# An antibody Fv against an Amycolatopsis glyoxalase-like protein

This site asks a binder to cover hydrophobic side chains on a helix and neighbouring strands while accommodating the charged residues beside them, which are costly to remove from water. The target is a glyoxalase-like domain-containing protein from Amycolatopsis sp. CA-230715. All structures and binding outcomes here are predictions, with no affinity measurements behind them.

Target sequence: MMTPNLTIDCADPVRLAEFWREALDYQAGDTPESIVDPEGCGLRLRFQQVPEPKTVKNRMHLDLTDVGGGPGVPLAERTRRVIAKAERLVAAGATVLQVLDPPGMDFYSVVLRDPEGNEFCVK

Starting Fv: VH: QVQLVQSGAEMKKPGSSVKVSCKASGGTLGNDEVDWVRQAPGQGLEWMGGIFFSIGITKYAEKFQGRLTITADRATNTAYMELSSLRFEDTAIYYCARSKYDWFLLEREFYWGQGTLVTVSS VL: DIVMTQSPLSLPVTPGEPASISCRSNQSLPEYDGLIDLNWYLQRPGQSPQVLIYFASRRYPGVPDRFSGSGSGTDFTLKISRVEAEDVGVYYCMQDERNIQTFGPGTKVDIK

Folding the sequences together gives this model.
Amino acid sequence: MMTPNLTIDCADPVRLAEFWREALDYQAGDTPESIVDPEGCGLRLRFQQVPEPKTVKNRMHLDLTDVGGGPGVPLAERTRRVIAKAERLVAAGATVLQVLDPPGMDFYSVVLRDPEGNEFCVK
Amino acid sequence: QVQLVQSGAEMKKPGSSVKVSCKASGGTLGNDEVDWVRQAPGQGLEWMGGIFFSIGITKYAEKFQGRLTITADRATNTAYMELSSLRFEDTAIYYCARSKYDWFLLEREFYWGQGTLVTVSS
Amino acid sequence: DIVMTQSPLSLPVTPGEPASISCRSNQSLPEYDGLIDLNWYLQRPGQSPQVLIYFASRRYPGVPDRFSGSGSGTDFTLKISRVEAEDVGVYYCMQDERNIQTFGPGTKVDIK
């Protein structure tokens, strides 16, 4: 069985680790540049300093999919949960890019950037 | 086509508050950002703050923190700004501006209201 | 804090001639999604501002092709290849770092 970790290249690993620890409800790992799921189920994340800046839209991004609680939760309540999470993340240093709420569709999602511009979704 | 229609001109005394409305017609403010920009007589444009309309997240220029409140009413498709403790230098035209960002297409759309003159005088 | 400046602040023009307006920031503007969110607006006398250029170099739909934008980092330029009488007004650059927007002071373009 392979147990992957996720490495995110960045300019400020400690700050970015602090953001994602809050975003995922994770704990600090062995170093200030790493974070772990306290339940042991999620991917371990490691943040690695690199000299090059981000210059293009990422082709991979995280989806925080448990925020709304899934299709068994009414859309109105899922929306409230997603909004509340987005507010926390903005207070922690994220920016909102786009709200996805297409008419007649049974979902609500927010696209954000982390403090270093990495795009991710909350749904 | 979407138009932004703002409330009418206001005459205010120093120390009072003003609330300006910005309503979309021909469409919805939806999931877009609405920003408030003012222009004092003979001066340039000054960004005051904004709101992501449907989500309700706000942002404010430091200069206006504590005096400016931006809100959204989804039921009436209307955004508001309220500026308190008015001073003579708050005399300006206040614009609302809507922008949309499509992250998938990397595209933007922009719309501006007609402006609302707020005159602060004793 | 990002501060935007413009040069010149006043630009008298003769119709048919080119014009160029510079916009500078005190810090390199952030690049997100491969794009720099730097806009150019025109405010004609008595009117609301209108966007001409977004993402530093993209013309907004309906804007004549005589308008072009360029630049990166701290230095941005709006060019008008052949000025027309309807181009009179104040031109503003604006940076948007998604939390804070900052306008330049404006460049007044007027007929000599």
């Amino acid at each position: 069985m392979m147990t992957p970790n996720l490495t995110i290249d960045c300019a400020d690993p400690v700050r970015l680790a602090e953001f994602w620890r809050e975003a995922l409800d994770y704990q600090a790992g062995d170093t200030p540049e790493s974070i772990v799921d306290p339940e042991g189920c999620g991917l371990r994340l490691r943040f690695q300093q690199v000299p090059e800046p981000k210059t293009v839209k990422n082709r991979m991004h995280l989806d925080l999919t448990d925020v709304g609680g899934g299709p068994g939760v009414p859309l109105a309540e899922r929306t409230r949960r997603v909004i509340a999470k987005a507010e926390r993340l903005v207070a922690a240093g994220a920016t909102v890019l786009q709200v996805l709420d297409p008419p007649g569709m049974d979902f609500y999602s927010v696209v954000l950037r982390d403090p270093e511009g990495n795009e991710f979704c909350v749904k | 086509q979407v138009q932004l229609v703002q409330s009418g001109a206001e005459m205010k005394k120093p120390g009072s508050s003003v609330k300006v409305s910005c309503k979309a017609s021909g469409g919805t403010l939806g999931n877009d950002e609405v920003d408030w920009v003012r222009q004092a007589p003979g001066q340039g444009l000054e960004w005051m703050g904004g709101i992501f309309f449907s989500i309700g997240i706000t942002k404010y220029a430091e200069k206006f923190q504590g005096r400016l409140t931006i809100t959204a009413d989804r039921a009436t498709n209307t955004a508001y700004m309220e500026l308190s403790s008015l001073r003579f230098e708050d005399t300006a035209i206040y614009y609302c501006a809507r922008s949309k960002y499509d992250w998938f297409l990397l595209e933007r759309e922009f719309y501006w209201g007609q402006g609302t003159l707020v005159t602060v005088s004793s | 804090d990002i501060v935007m400046t413009q040069s010149p602040l006043s630009l008298p023009v003769t119709p048919g001639e080119p014009a160029s307006i510079s916009c500078r920031s005190n810090q390199s503007l952030p690049e997100y999604d491969g794009l720099i969110d730097l806009n150019w607006y025109l405010q004609r006398p008595g009117q609301s501002p209108q966007v001409l250029i977004y993402f530093a170099s993209r013309r907004y739909p309906g804007v004549p092709d005589r308008f072009s934008g360029s630049g990166s980092g701290t230095d941005f330029t709006l060019k008008i290849s052949r000025v027309e009488a309807e181009d009179v007004g104040v031109y503003y650059c604006m940076q948007d770092e998604r939390n804070i927007q900052t306008f330049g002071p404006g460049t007044k373009v007027d007929i000599k």

Numbering is sequential along each chain. Binder residues are labelled heavy or light.

## The hydrophobic face and its charged border

The first trial, heavy Ile57→Val, is predicted to weaken binding. In CDR-H2, isoleucine lies against target helix residues Ala86, Glu87 and Val90, whereas valine reaches only Val90. The shorter side chain probably covers too little of the helix.

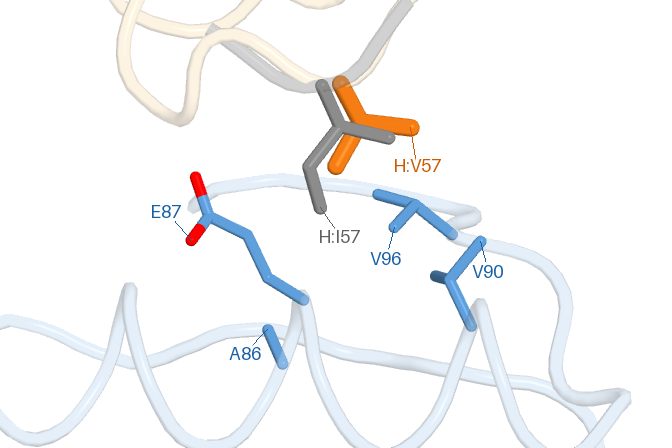
Heavy Ile57→Val near target Ala86, Glu87 and Val90, with the old side chain gray, the new one orange and target residues blue. Each close-up shows one of several predicted models, with close polar atoms joined by dashes; the text follows the consensus of the predictions, so the two can differ.

Combining heavy Ile55→Asn with light Asp33→Lys is predicted to destabilize the complex greatly. The isoleucine contacts target Ile83, Val99 and Val110, and the aspartate pairs with target Arg113; the variant cannot be placed reliably. Burying an amide or bringing positive charges together could be responsible, but this trial cannot separate them.

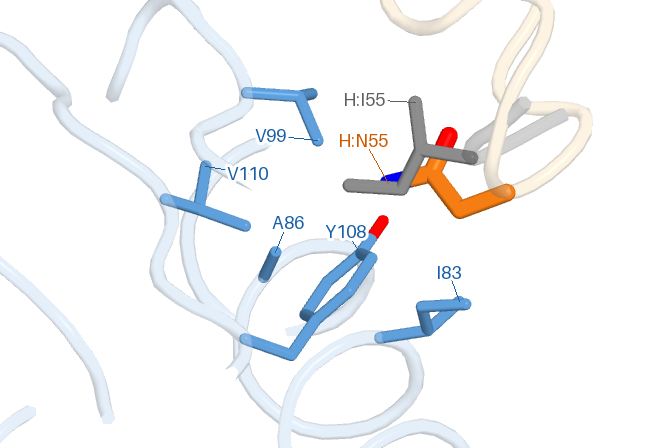
Heavy Ile55→Asn, overlaid on the earlier pose near target Ile83, Val99 and Val110.

Heavy Trp103→Ile leaves predicted binding about the same. This CDR-H3 residue keeps its packing against target Lys57 and its backbone hydrogen bond to target Gln98, but loses target His61, Leu97, Val111 and Glu119. The contacts do not explain this tolerance. Tryptophan stays.

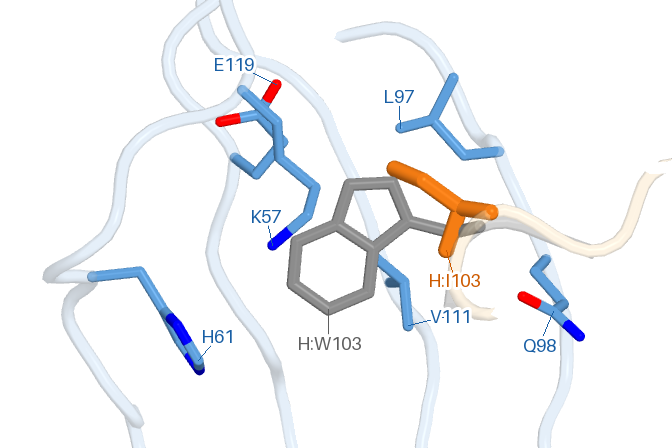
Heavy Trp103→Ile among target Lys57, His61, Leu97 and Gln98.

For heavy Asp102→Glu with light Asp33→Asn, the predicted effect is negative. Either acid at heavy 102 only grazes target Gln98. Light Asn33 trades the salt bridge to target Arg113 for hydrogen bonds to target Lys54 and Glu119. Neither mutation can be assigned the penalty.

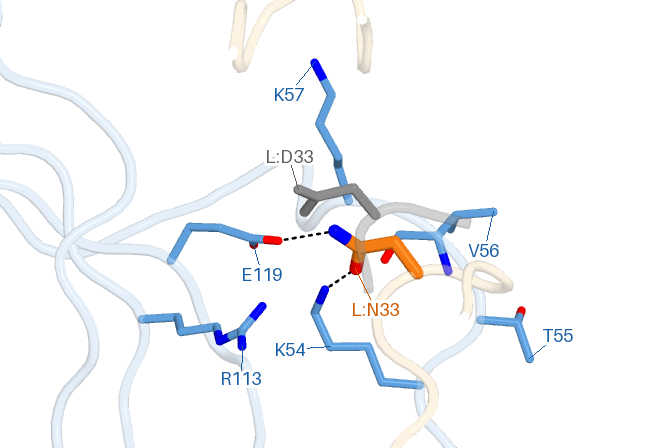
Light Asp33→Asn near target Lys54, Arg113 and Glu119.

Heavy Asn31→Asp, in CDR-H1, is expected to leave affinity essentially unchanged. These similarly sized residues both rest against target Val99, and a new hydrogen bond from heavy Ser54 to target Asp101 brings no evident benefit.

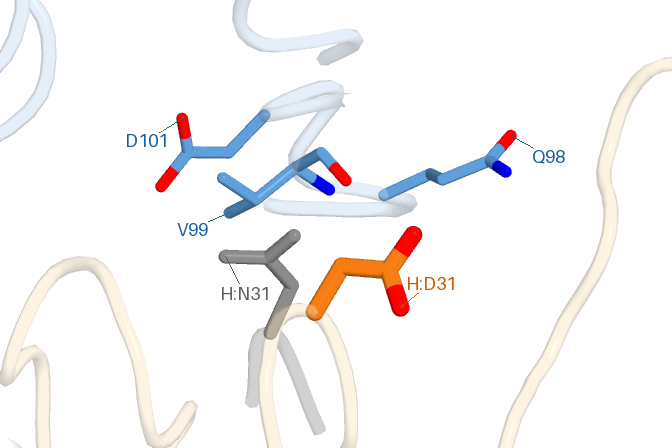
Heavy Asn31→Asp beside target Gln98, Val99 and Asp101.

With light Asp33→Ser, the modelled interaction holds steady. Serine still contacts target Lys57 and gives up the salt bridge to target Arg113. Replacing repulsion from target Glu119 with a hydrogen bond may offset that loss. The starting Fv remains the best design so far.

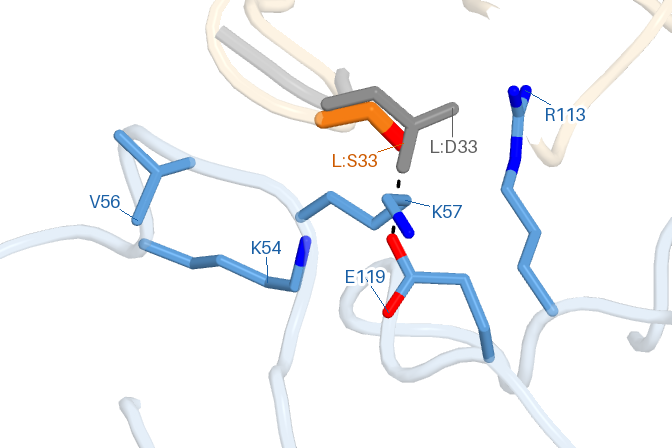
Light Asp33→Ser near target Lys57, Arg113 and Glu119.

Heavy Ile55→Leu is predicted to strengthen binding and is carried forward. Leucine retains target Ile83, Val99 and Val110 and adds Val96, suggesting that branching farther from the backbone fits this hydrophobic patch better. Nearby, heavy Asn31 shifts from target Val99 to Asp101, hydrogen bonding to its backbone.

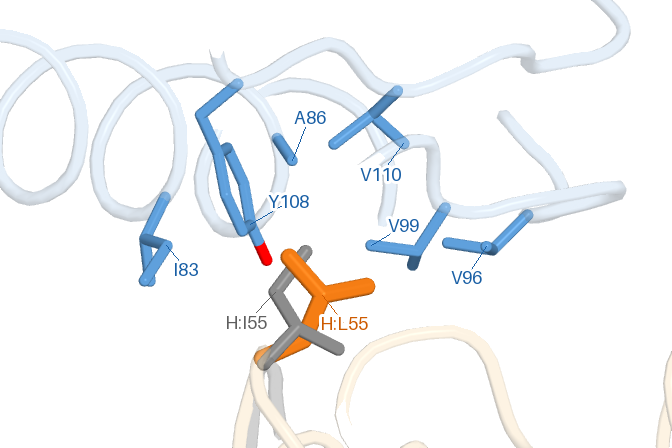
Heavy Ile55→Leu among target Ile83, Val96, Val99 and Val110.

## Target backbone beside CDR-L1 and CDR-H1

The predicted effect of light Gly34→Thr is neutral. Both residues form a backbone-to-backbone hydrogen bond with target Thr55, which needs no side-chain atoms. Threonine adds contact with target Val56 without clear gain, so glycine stays.

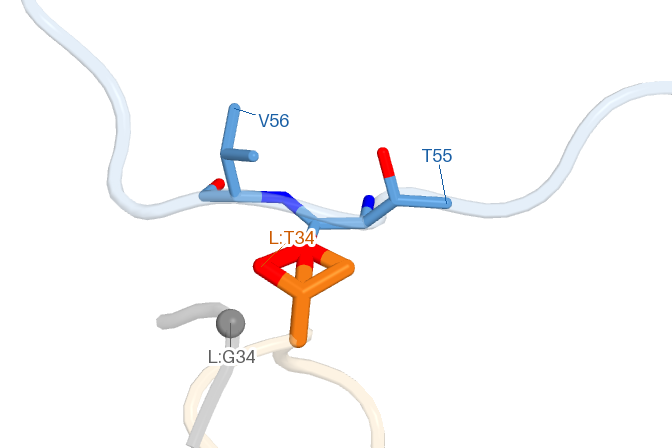
Light Gly34→Thr beside target Thr55 and Val56.

Heavy Asn31→Gln is expected to enhance affinity greatly and joins the best design so far. Glutamine keeps the hydrogen bond to the backbone of target Asp101 while extending its packing to target Val99 and Leu100. Its extra methylene plausibly lets it lie along the strand with its amide still anchored. Heavy Phe104 also gains a backbone hydrogen bond to target Lys57, while heavy Tyr101 loses one to target Gln98.

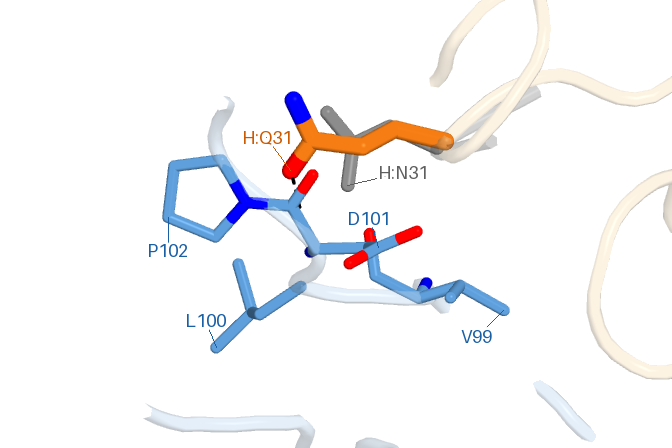
Heavy Asn31→Gln alongside target Val99, Leu100 and Asp101.

Together, light Tyr32→Leu and light Leu35→His are predicted to stabilize the complex, and both are kept. Light Leu32 preserves contact with target Arg113, and its backbone gains hydrogen bonds to target Lys54 and Val56. Light 35 has no persistent target contact before or after. The loop may sit more favorably, through either mutation or both.

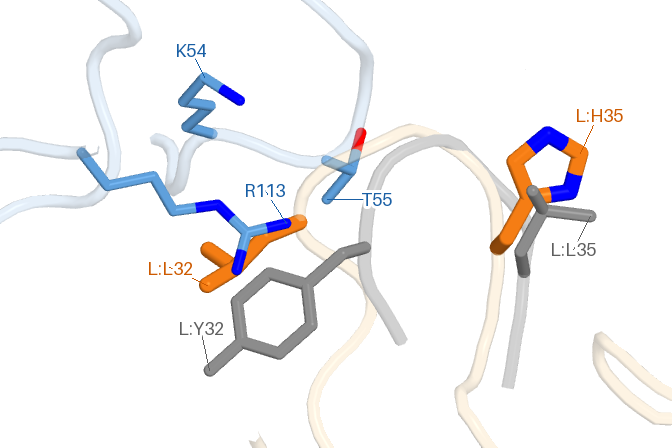
Light Tyr32→Leu and Leu35→His with target Lys54, Thr55 and Arg113.

Heavy Thr28→Pro makes no appreciable difference to predicted binding and is not retained. Proline settles against target Pro103, which threonine only brushes, but this peripheral contact appears to contribute little.

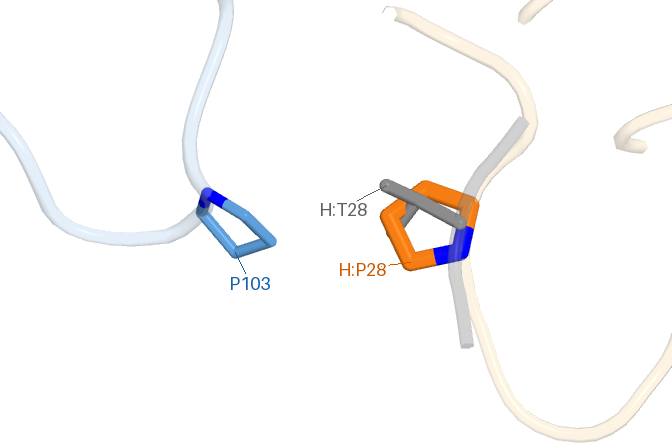
Heavy Thr28→Pro beside target Pro103.

When heavy Gln31→Asn accompanies heavy Leu106→Ile, the modelled interaction gets weaker. Asparagine holds on to target Asp101 but loses Val99, Leu100 and Pro102, while either residue at heavy 106 touches target Lys57. The earlier single mutation at heavy 31 makes the shortened amide the likelier cause.

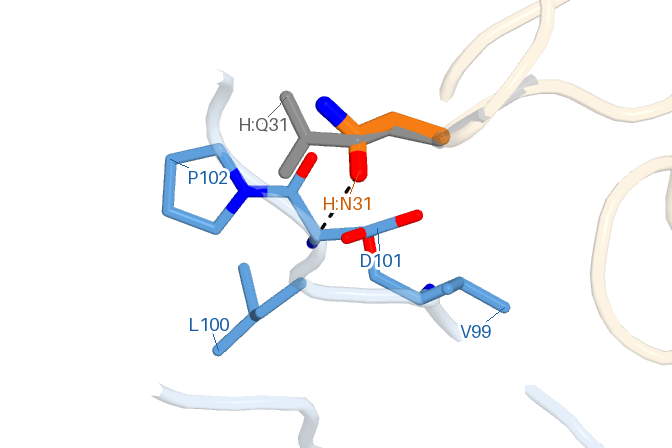
Heavy Gln31→Asn alongside target Val99, Leu100, Asp101 and Pro102.

## The CDR-H2 patch and surrounding loops

Heavy Leu55→Arg is expected to reduce affinity sharply. Leucine sits among target Ile83, Val96, Val99 and Val110, whereas the arginine variant has no dependable binding arrangement. A long, charged side chain is probably hard to bury here.

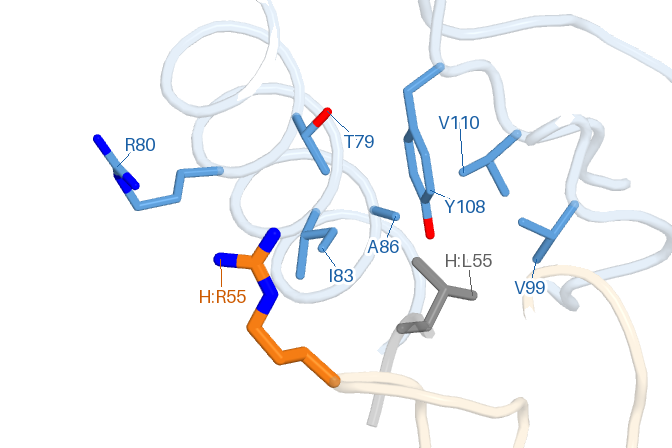
Heavy Leu55→Arg, overlaid on the earlier pose near target Ile83, Val99 and Val110.

Heavy Gly30→Asn with heavy Glu33→Ala is predicted to strengthen binding, and both are carried forward. Asparagine lies against target Asp101, which glycine scarcely reaches, and heavy Leu55 gains target Tyr108. Heavy 33 makes no lasting target contact in either form, though removing its charge could matter indirectly. The gain belongs to the pair.

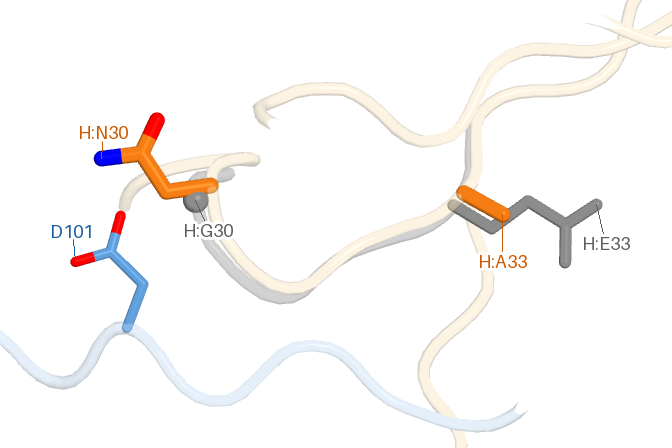
Heavy Gly30→Asn and Glu33→Ala with target Asp101.

Pairing heavy Leu55→Ile with light Leu32→Tyr has a negative predicted effect. Isoleucine loses target Val96 and Tyr108, although tyrosine adds contact with target Glu116 and a backbone hydrogen bond to target Val56. This fits the earlier preference for leucine at heavy 55, but leaves the light-chain contribution unresolved.

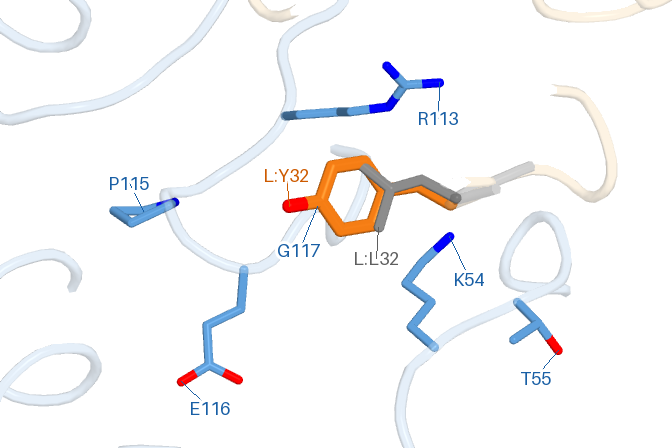
Light Leu32→Tyr near target Lys54, Arg113, Glu116 and Gly117.

Heavy Gln31→Trp is predicted to destabilize the complex. Tryptophan contacts target Asp101 and Pro102 but gives up Val99, Leu100 and the hydrogen bond to the Asp101 backbone. Bulk apparently cannot replace a flexible amide here.

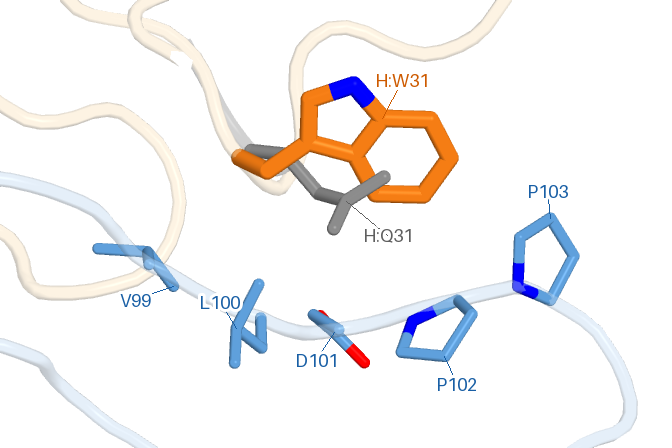
Heavy Gln31→Trp near target Val99, Leu100, Asp101 and Pro102.

## The whole interface

The best design overall carries heavy Gly30→Asn, Asn31→Gln, Glu33→Ala and Ile55→Leu, with light Tyr32→Leu and Leu35→His. It is predicted to bind much more strongly than the starting Fv, with a confidently modelled interface.

Final Fv: VH: QVQLVQSGAEMKKPGSSVKVSCKASGGTLNQDAVDWVRQAPGQGLEWMGGIFFSLGITKYAEKFQGRLTITADRATNTAYMELSSLRFEDTAIYYCARSKYDWFLLEREFYWGQGTLVTVSS VL: DIVMTQSPLSLPVTPGEPASISCRSNQSLPELDGHIDLNWYLQRPGQSPQVLIYFASRRYPGVPDRFSGSGSGTDFTLKISRVEAEDVGVYYCMQDERNIQTFGPGTKVDIK

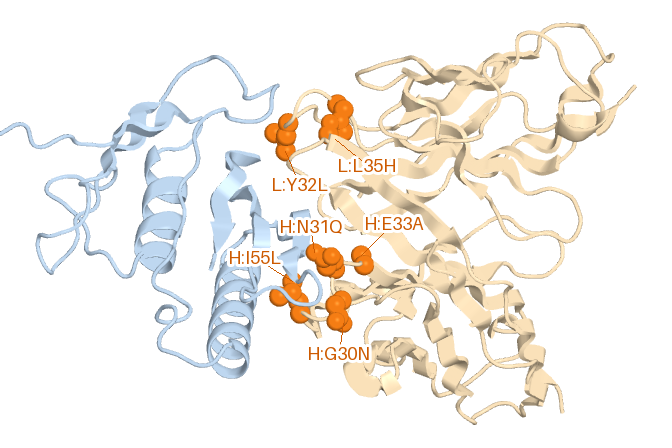
The final complex, with the target pale blue, the binder pale orange and side chains that differ from the start as orange spheres.

The predictions favor aliphatic side chains on the hydrophobic face: leucine at heavy 55 against target Ile83, Val96, Val99, Tyr108 and Val110, and isoleucine at heavy 57 along the helix. At heavy 31 they favor glutamine, which both covers the strand and hydrogen bonds to the backbone of target Asp101. Heavy Asn30 with Ala33, and light Leu32 with His35, are supported only as pairs.

Heavy Trp103 and light Asp33 and Gly34 also meet the target, but individually tolerate isoleucine, serine and threonine, respectively, so contact alone does not establish a requirement. The predictions argue against arginine, and possibly other polar residues, at heavy 55, against shortening heavy 57, and against a shorter amide or a bulky ring in place of heavy Gln31.